Editing a nanobody against a Sphingomonas DUF4170 protein

The starting design is a 118-residue nanobody that sits against a largely hydrophobic surface of its target, a DUF4170 domain-containing protein from Sphingomonas. All structures and binding effects described here are computed, not measured.

Target sequence: MSKMHLVFGGRVSDPQTLDFVDLKEVDLVGLFPDYESAEKAWRAAAQRTVDDAEMKYVVVPLHRLLEPELK

Starting nanobody: QVQLVEYGGGSVQAGGYLRLSCVASGSTSSIILEGWYRQAPGKERELVASILLGIIAVYADSVKGRFTISRDNAKNTVYLQMNSLKPEDTAVYYCAASSDPFKGYPYWGQGTQVTVSS

Backbone model:
């Protein structure tokens, strides 16, 4: 069973948080069928913004948003 | 500090519908994840649906195709549209919110009762 991973990022007000300055400017990089493809996309996005300390990208496995409550 | 208040609970016959609302107030600008949990008597609290960035929704298998989560950014309100209700959906429904999908849900509402009779 595929487990989809979302890659997104944007400008944050605190680099240790996910406090995006403007949710409408969040970069939705894409949904990916596995962690490997999501990580490659995440790494590319992070590299494109490497000189901008306020930009932060993350990988979120969508199944994890449900898994703790579904055992 | 974030406060969540649920509205829209009540009693309905099986096959019916309800729409729950969760109104957020306080320091809500950092909230990116909202969810609906439910807890029936004698059971563990379970996630029913969540929505990330107001766009990406995920659902428990038991409610897929029947429930829809959505967000109205202008009203700081998250909805749960519950269709084709079954007696098994009877529970207290809780709204929850988070600024970090990796750290769980620190903010919770008081809960609203949903009762579905056959």
């Amino acid at each position: 069973m595929s487990k989809m991973h979302l890659v997104f990022g944007g400008r944050v007000s605190d680099p240790q948080t996910l406090d995006f300055v403007d949710l409408k400017e969040v970069d939705l990089v894409g949904l990916f069928p596995d962690y490997e493809s999501a990580e490659k996309a995440w790494r590319a996005a992070a590299q494109r913004t490497v000189d901008d300390a306020e930009m932060k990208y993350v990988v979120v496995p969508l199944h994890r948003l449900l898994e703790p409550e579904l055992k | 500090q974030v406060q969540l208040v649920e509205y829209g609970g009540g009693s309905v016959q099986a096959g019916g519908y309800l729409r729950l609302s969760c109104v957020a107030s306080g320091s809500t600008s950092s909230i990116i994840l909202e969810g609906w949990y439910r807890q029936a008597p004698g059971k563990e609290r379970e996630l029913v649906a969540s929505i990330l960035l107001g766009i990406i929704a995920v659902y428990a298998d038991s409610v897929k195709g029947r429930f829809t989560i959505s967000r109205d950014n202008a009203k700081n309100t998250v909805y749960l549209q519950m269709n084709s209700l079954k007696p098994e959906d009877t529970a207290v429904y809780y709204c929850a919110a988070s600024s970090d999908p990796f750290k769980g849900y620190p903010y919770w509402g008081q809960g609203t009762q949903v009762t579905v009779s056959s």

Numbering runs sequentially along each chain and follows no antibody scheme. In the nanobody's CDR1, S30, I32 and L33 rest on target D19, F20 and L65, respectively. In CDR2, L52, L53, I56 and V58 together cover the target's strand residues L6 and F8 and its loop leucines L62, L65 and L66. Framework L47 also meets target L66, while P101 and F102 of CDR3 lie against target V60.

Every edit is made to the nanobody, and each mutant is compared with the parent, meaning the best design so far.

1. Q: What's the predicted effect of I32L with S99F on binding? A: Neutral. In CDR1, I32 packs against target F20, and leucine adds L18 and L23. In CDR3, S99 only grazes target L18 and D19, and phenylalanine merely brushes L18, though binder F102 now settles against that residue. The extra hydrophobic contact brings no clear benefit, and the starting design remains the parent.

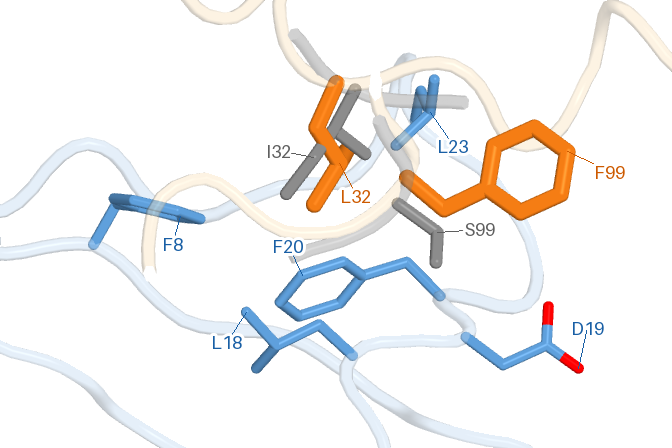
I32L and S99F near target F8, L18, D19, F20 and L23, with old side chains in gray, new ones in orange and target residues in blue. In every panel, a dashed line is a polar contact in that particular model; the text follows the consensus of the predictions, so the two can differ.

2. Q: How is the S29T mutant expected to bind compared with the parent? A: About as well. This CDR1 serine has no lasting contact with the target, and threonine, one methyl group larger, just skims target F20 and L23. Binder I32 and I55 pick up target L23 and L28, respectively, without changing the outcome. The edit is set aside.

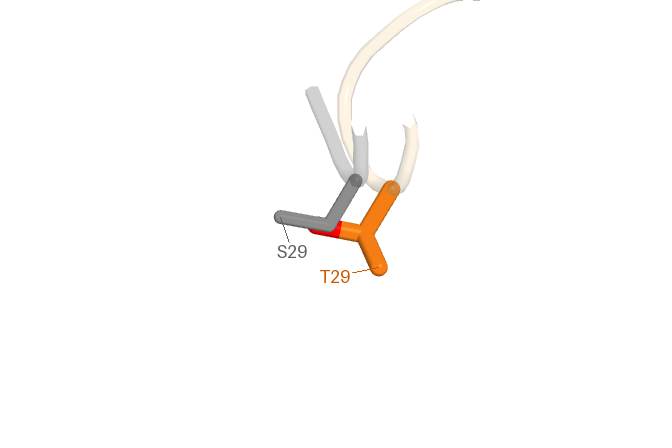
S29T, with no target residue near enough to be drawn.

3. Q: Could you tell me whether D100N with F102R improves predicted affinity? A: No, it holds steady. In CDR3, D100 barely reaches target L18, whereas neutral asparagine packs against L18 and D19 and hydrogen-bonds to D19. Residue 102 trades target V60 for L18. The whole pose shifts: binder S29 forms a backbone hydrogen bond with target L23, while binder L33 leaves target L65. Gains and losses may cancel, and the parent stays.

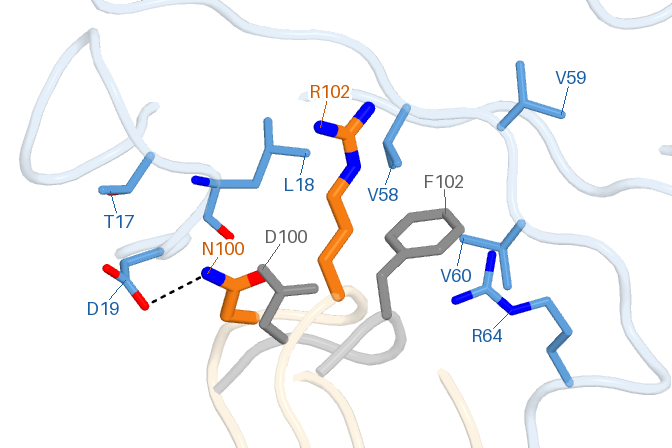
D100N and F102R with target residues including L18, D19, V58 and V60.

4. Q: Is modelled binding better after Y59H, or not? A: Not better; essentially unchanged. Tyrosine and histidine at this CDR2 position both make only glancing contact with target L66. A side chain so marginal to the interface probably has little to gain or lose from a smaller ring. Y59 stays.

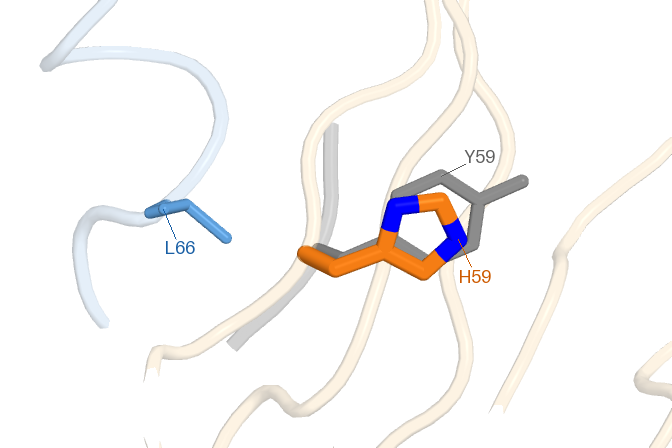
Y59H beside target L66.

5. Q: With I31L, is predicted binding tightened or loosened? A: Seemingly neither. The edit moves a branch along a CDR1 side chain that hardly touches target L23 in either form. Binder I32 gains target L23 and binder D100 gains target L18, but these adjustments appear to count for little. The parent is unchanged.

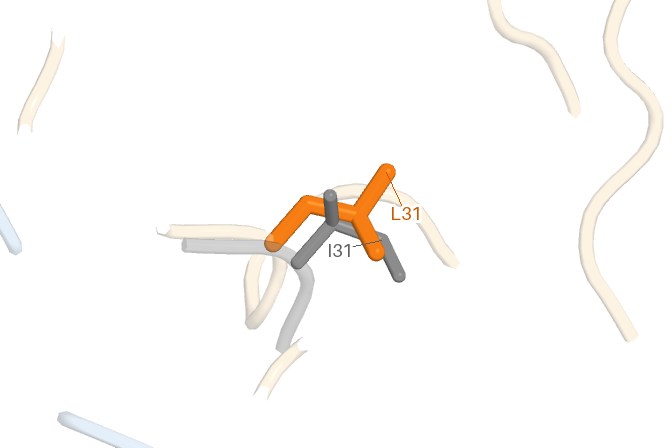
I31L, with no target residue close enough to appear.

6. Q: What's the computed effect of V58S with P101F on binding? A: Strongly negative. In the parent, the binder's CDR2 V58 nestles among target L62, L65 and L66, and CDR3 P101 lies on target V60. The mutant has no reliable pose, so its contacts can't be read. A polar hydroxyl among leucines could be costly, as could replacing a loop-stiffening proline with a bulky ring. The two can't be separated here, and both are dropped.

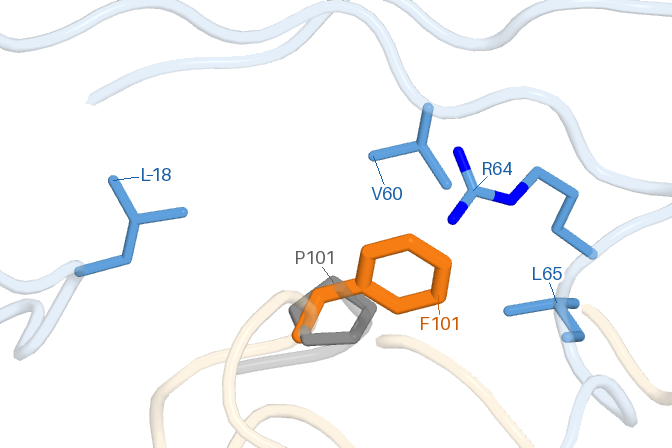
P101F with target L18, V60, R64 and L65.

7. Q: How does the mutant carrying G54R and S99R bind in the model, compared with the parent? A: More tightly. G54 in CDR2 has no steady contact, whereas arginine packs against target L23. In CDR3, R99 only brushes target L18 and D19, as serine did, although a positive charge might suit that acidic neighbor. Binder I32, D100 and F102 gain target L23, L18 and V58, respectively, and binder P101 leaves target V60. Neither edit can be credited alone, and both go into the new parent.

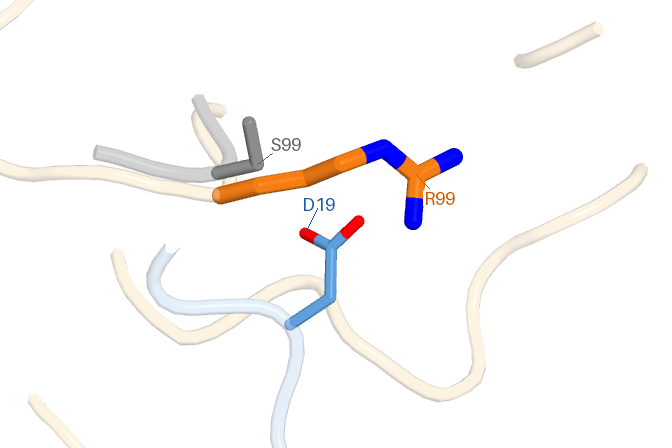
S99R next to target D19.

8. Q: Would you say S29V improves predicted affinity? A: No, it stays about level. Serine and valine both just graze target L23, and binder L33 slips off target L65 with little apparent cost. Together with the threonine result, this suggests that position 29 lies too far out for a small change to matter much. The parent keeps its serine.

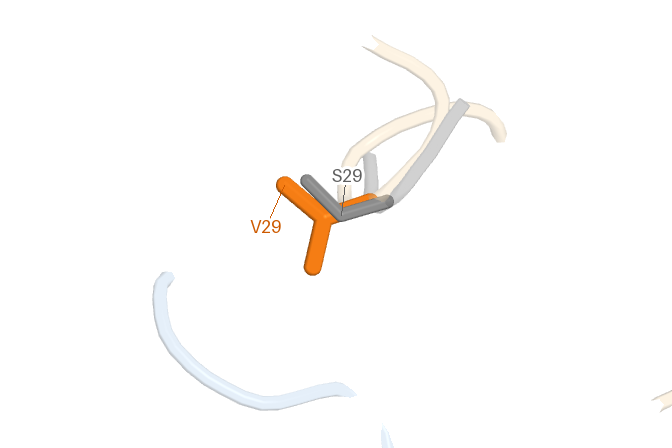
S29V, with no target residue within drawing distance.

9. Q: Is predicted binding better after Y105R, or not? A: Not. It's much worse. Y105 in CDR3 only skirts target L65, and arginine makes no steady contact. Other contacts move: binder I32 gives up target F8 and L23 for L18, and binder I56 loses target L62. Tyrosine's own light contact doesn't explain so large a drop, so it may be supporting the way the loops sit. Y105 is retained.

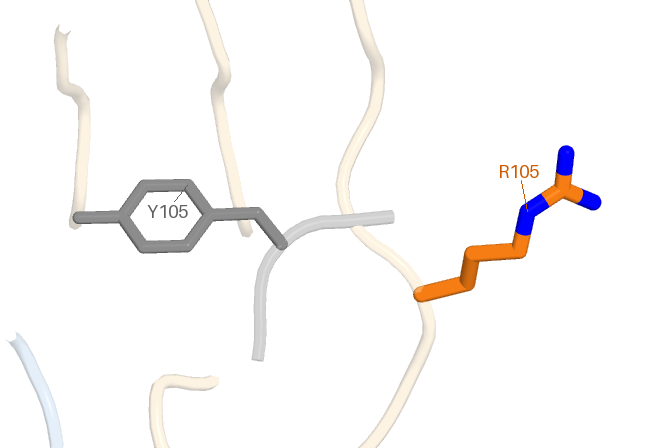
Y105R, with the old binder laid onto the new pose and no target residue near enough to be drawn.

10. Q: With I56P, is modelled binding tightened or loosened? A: Greatly loosened, by the look of it. I56 in CDR2 packs against target L6 and L62, and proline holds neither. Binder L52 also loses target L65, though binder I55 gains target L28. Proline probably lacks the reach to cover these leucines, and its constrained backbone may distort the loop. The edit is discarded.

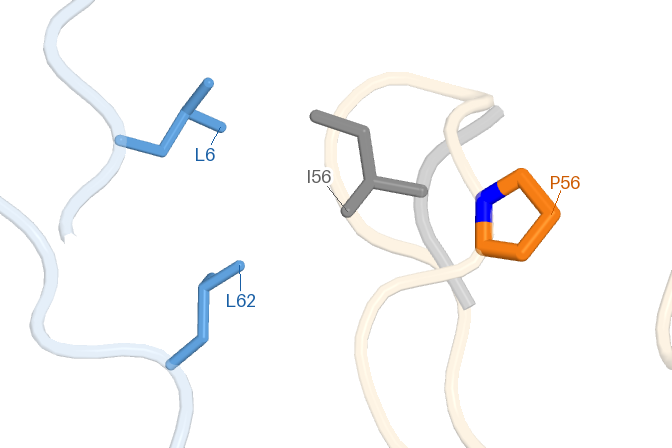
I56P with target L6 and L62.

11. Q: What's the expected effect of I55V on binding? A: Neutral. Isoleucine at this CDR2 position makes only faint contact with target L28, and so does the shorter valine. The missing carbon was presumably doing little at the interface. The parent keeps I55.

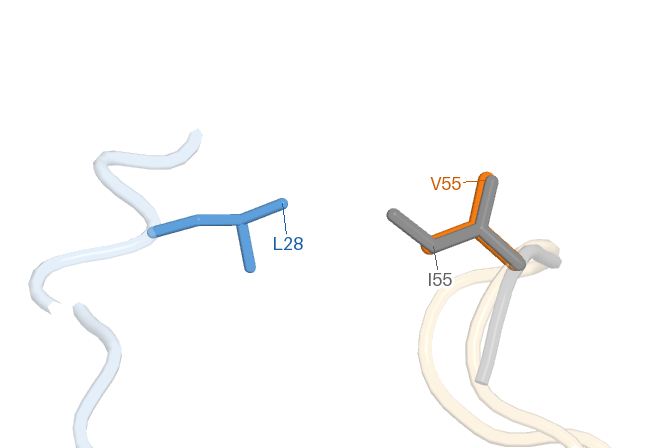
I55V beside target L28.

12. Q: How is the mutant with I32L and D100E predicted to bind compared with the parent? A: Far more weakly. Binder I32 spans target F8, F20 and L23, and leucine lets go of L23. E100 still packs against target L18, but brings its negative charge close to target D19. Binder S30 loses D19 as well, and binder F102 swaps target V58 for P61. Repulsion is a plausible cause, since I32L was tolerated alongside S99F, but this pair doesn't isolate it. Neither edit is kept.

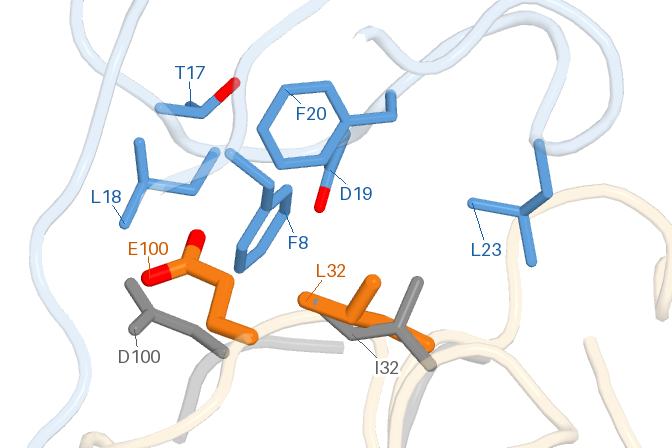
I32L and D100E with target residues including F8, L18, D19, F20 and L23.

13. Q: Could you tell me whether L33G with R54L improves computed affinity? A: No, it drops sharply. In the parent, CDR1 L33 rests on target L65 and CDR2 R54 on target L23, while the mutant yields no trustworthy pose. Other mutants lost the L65 contact harmlessly, so glycine may instead loosen the nanobody's own structure. Losing the arginine could also matter. The parent keeps both residues.

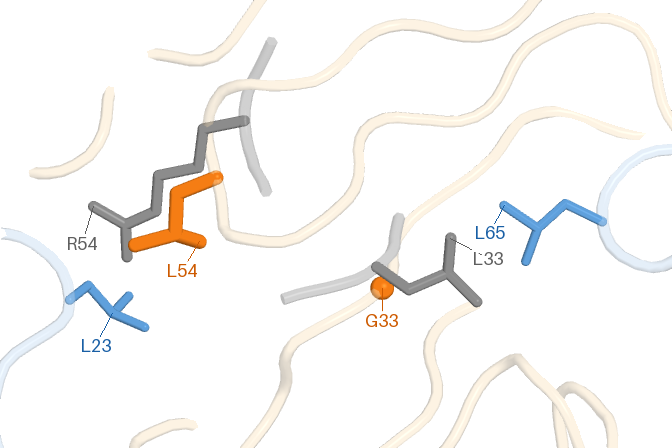
L33G and R54L with target L23 and L65.

14. Q: Is predicted binding better after I56W, or not? A: Better, yes. Tryptophan keeps isoleucine's contacts with target L6 and L62 and extends to target L31. Over in CDR3, P101 and F102 now pack against target L70, and P101 forms a backbone hydrogen bond with it. Binder L33 and R54 relax their hold on target L65 and L23. The broad ring seems to cover the leucine patch more fully, which also fits the loss with proline. This mutant becomes the parent.

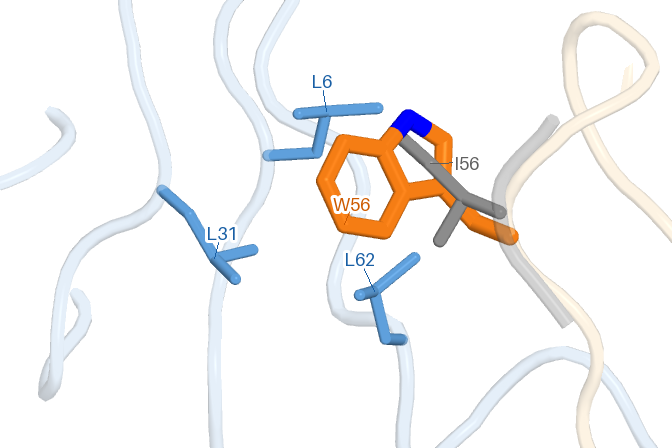
I56W among target L6, L31 and L62.

15. Q: With R54W, is expected binding tightened or loosened? A: Loosened, by the look of it. R54 now barely meets target L23, and tryptophan packs against it, but binder P101 stops packing against target L70. That trade may be a poor one, or arginine's charge and flexibility may suit this position better than a rigid hydrophobic ring. R54 stays.

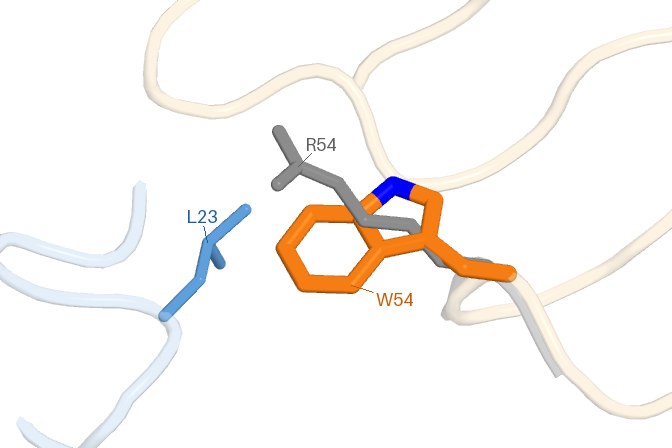
R54W beside target L23.

16. Q: What's the predicted effect of S29T with F102W on binding? A: Positive. S29 grazes target L23, and threonine also brushes F20. In CDR3, F102 packs against target V58, V60 and L70, and tryptophan keeps these while adding L18 and V59. The larger ring is the likelier contributor, given that S29T alone was neutral in the starting design, but F102W is not tested by itself. Both edits are carried forward.

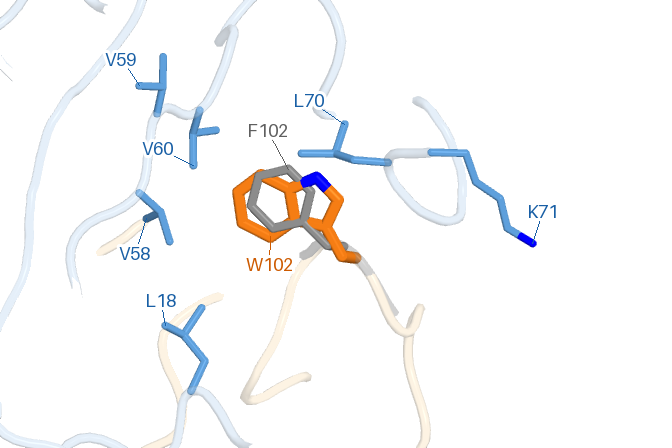
F102W with target L18, V58, V59, V60, L70 and K71.

17. Q: How does the mutant with I32L and L53K bind in the model, compared with the parent? A: Much more weakly. In the parent, binder I32 covers target F8, F20 and L23, and CDR2 L53 also leans on F8. No dependable pose emerges for the mutant. Placing a charged lysine against this hydrophobic patch is probably costly, although I32L may share the blame. The parent stands.

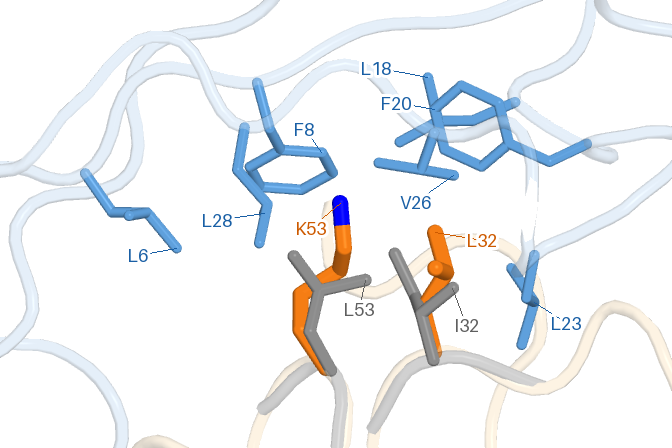
I32L and L53K near target F8, F20, L23 and their neighbors, with the mutant laid onto the earlier design's pose.

18. Q: Would you say V58A improves predicted affinity? A: Yes, it improves. Binder V58 packs against target L65 and L66, and alanine holds on to both, so the contacts alone don't explain the gain. A smaller side chain may let CDR2 settle more comfortably while staying nonpolar, unlike the serine tried earlier with P101F. The edit is kept.

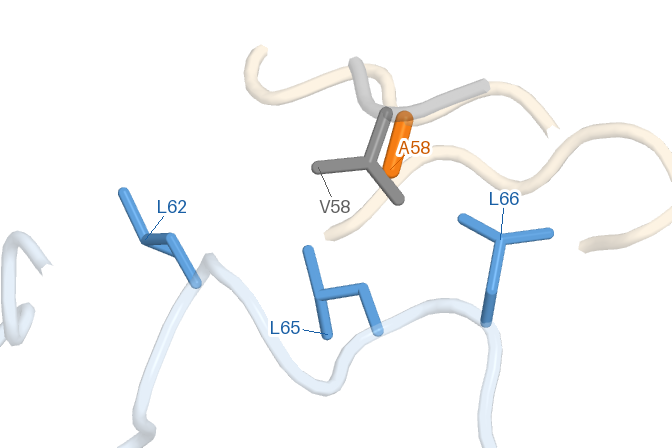
V58A with target L62, L65 and L66.

That mutant is the best design overall. It carries S29T, G54R, I56W, V58A, S99R and F102W, has a confidently modelled interface, and is predicted to bind far better than the starting design.

Final nanobody: QVQLVEYGGGSVQAGGYLRLSCVASGSTTSIILEGWYRQAPGKERELVASILLRIWAAYADSVKGRFTISRDNAKNTVYLQMNSLKPEDTAVYYCAASRDPWKGYPYWGQGTQVTVSS

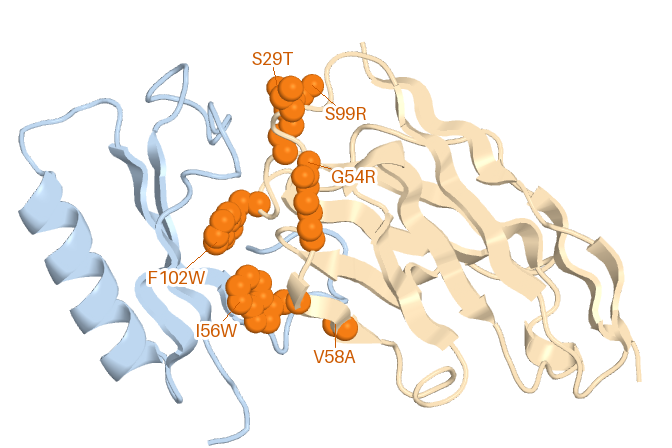
The whole final complex, with the target in pale blue, the binder in pale orange and side chains that differ from the start as orange spheres.

For this target, the predictions favor broad hydrophobic coverage, with large aromatic rings at two binder positions. In the final model, W56 lies on target L6, L28 and L62, and W102 spans target L18, V58, V59, V60 and L70. Aliphatic side chains fill in around them: I32 on target F8, F20 and L23, L53 on target F8, and L52 on target V60 and L65. Position 58 does best with a small nonpolar alanine against target L65 and L66, with binder L47 also meeting L66.

Binder hydrogen bonds run from S50 to the backbone of target L65 and from the P101 backbone to that of target L70. Binder S30 and D100 rest on target D19 and L18. The predictions also favor keeping Y105, which ends up against target P68, and the arginines at 54 and 99, while positions 29, 31, 55 and 59 tolerate the modest changes tried.

The edits to avoid on their own are proline at 56, arginine at 105 and tryptophan at 54. Lysine at 53, glutamate at 100, serine at 58, phenylalanine at 101, glycine at 33 and leucine at 54 are suspect, though each was tried only in a pair, and leucine at 32 never shows a benefit. Extra contact alone is an unreliable guide here, as several mutants gain it with no predicted improvement.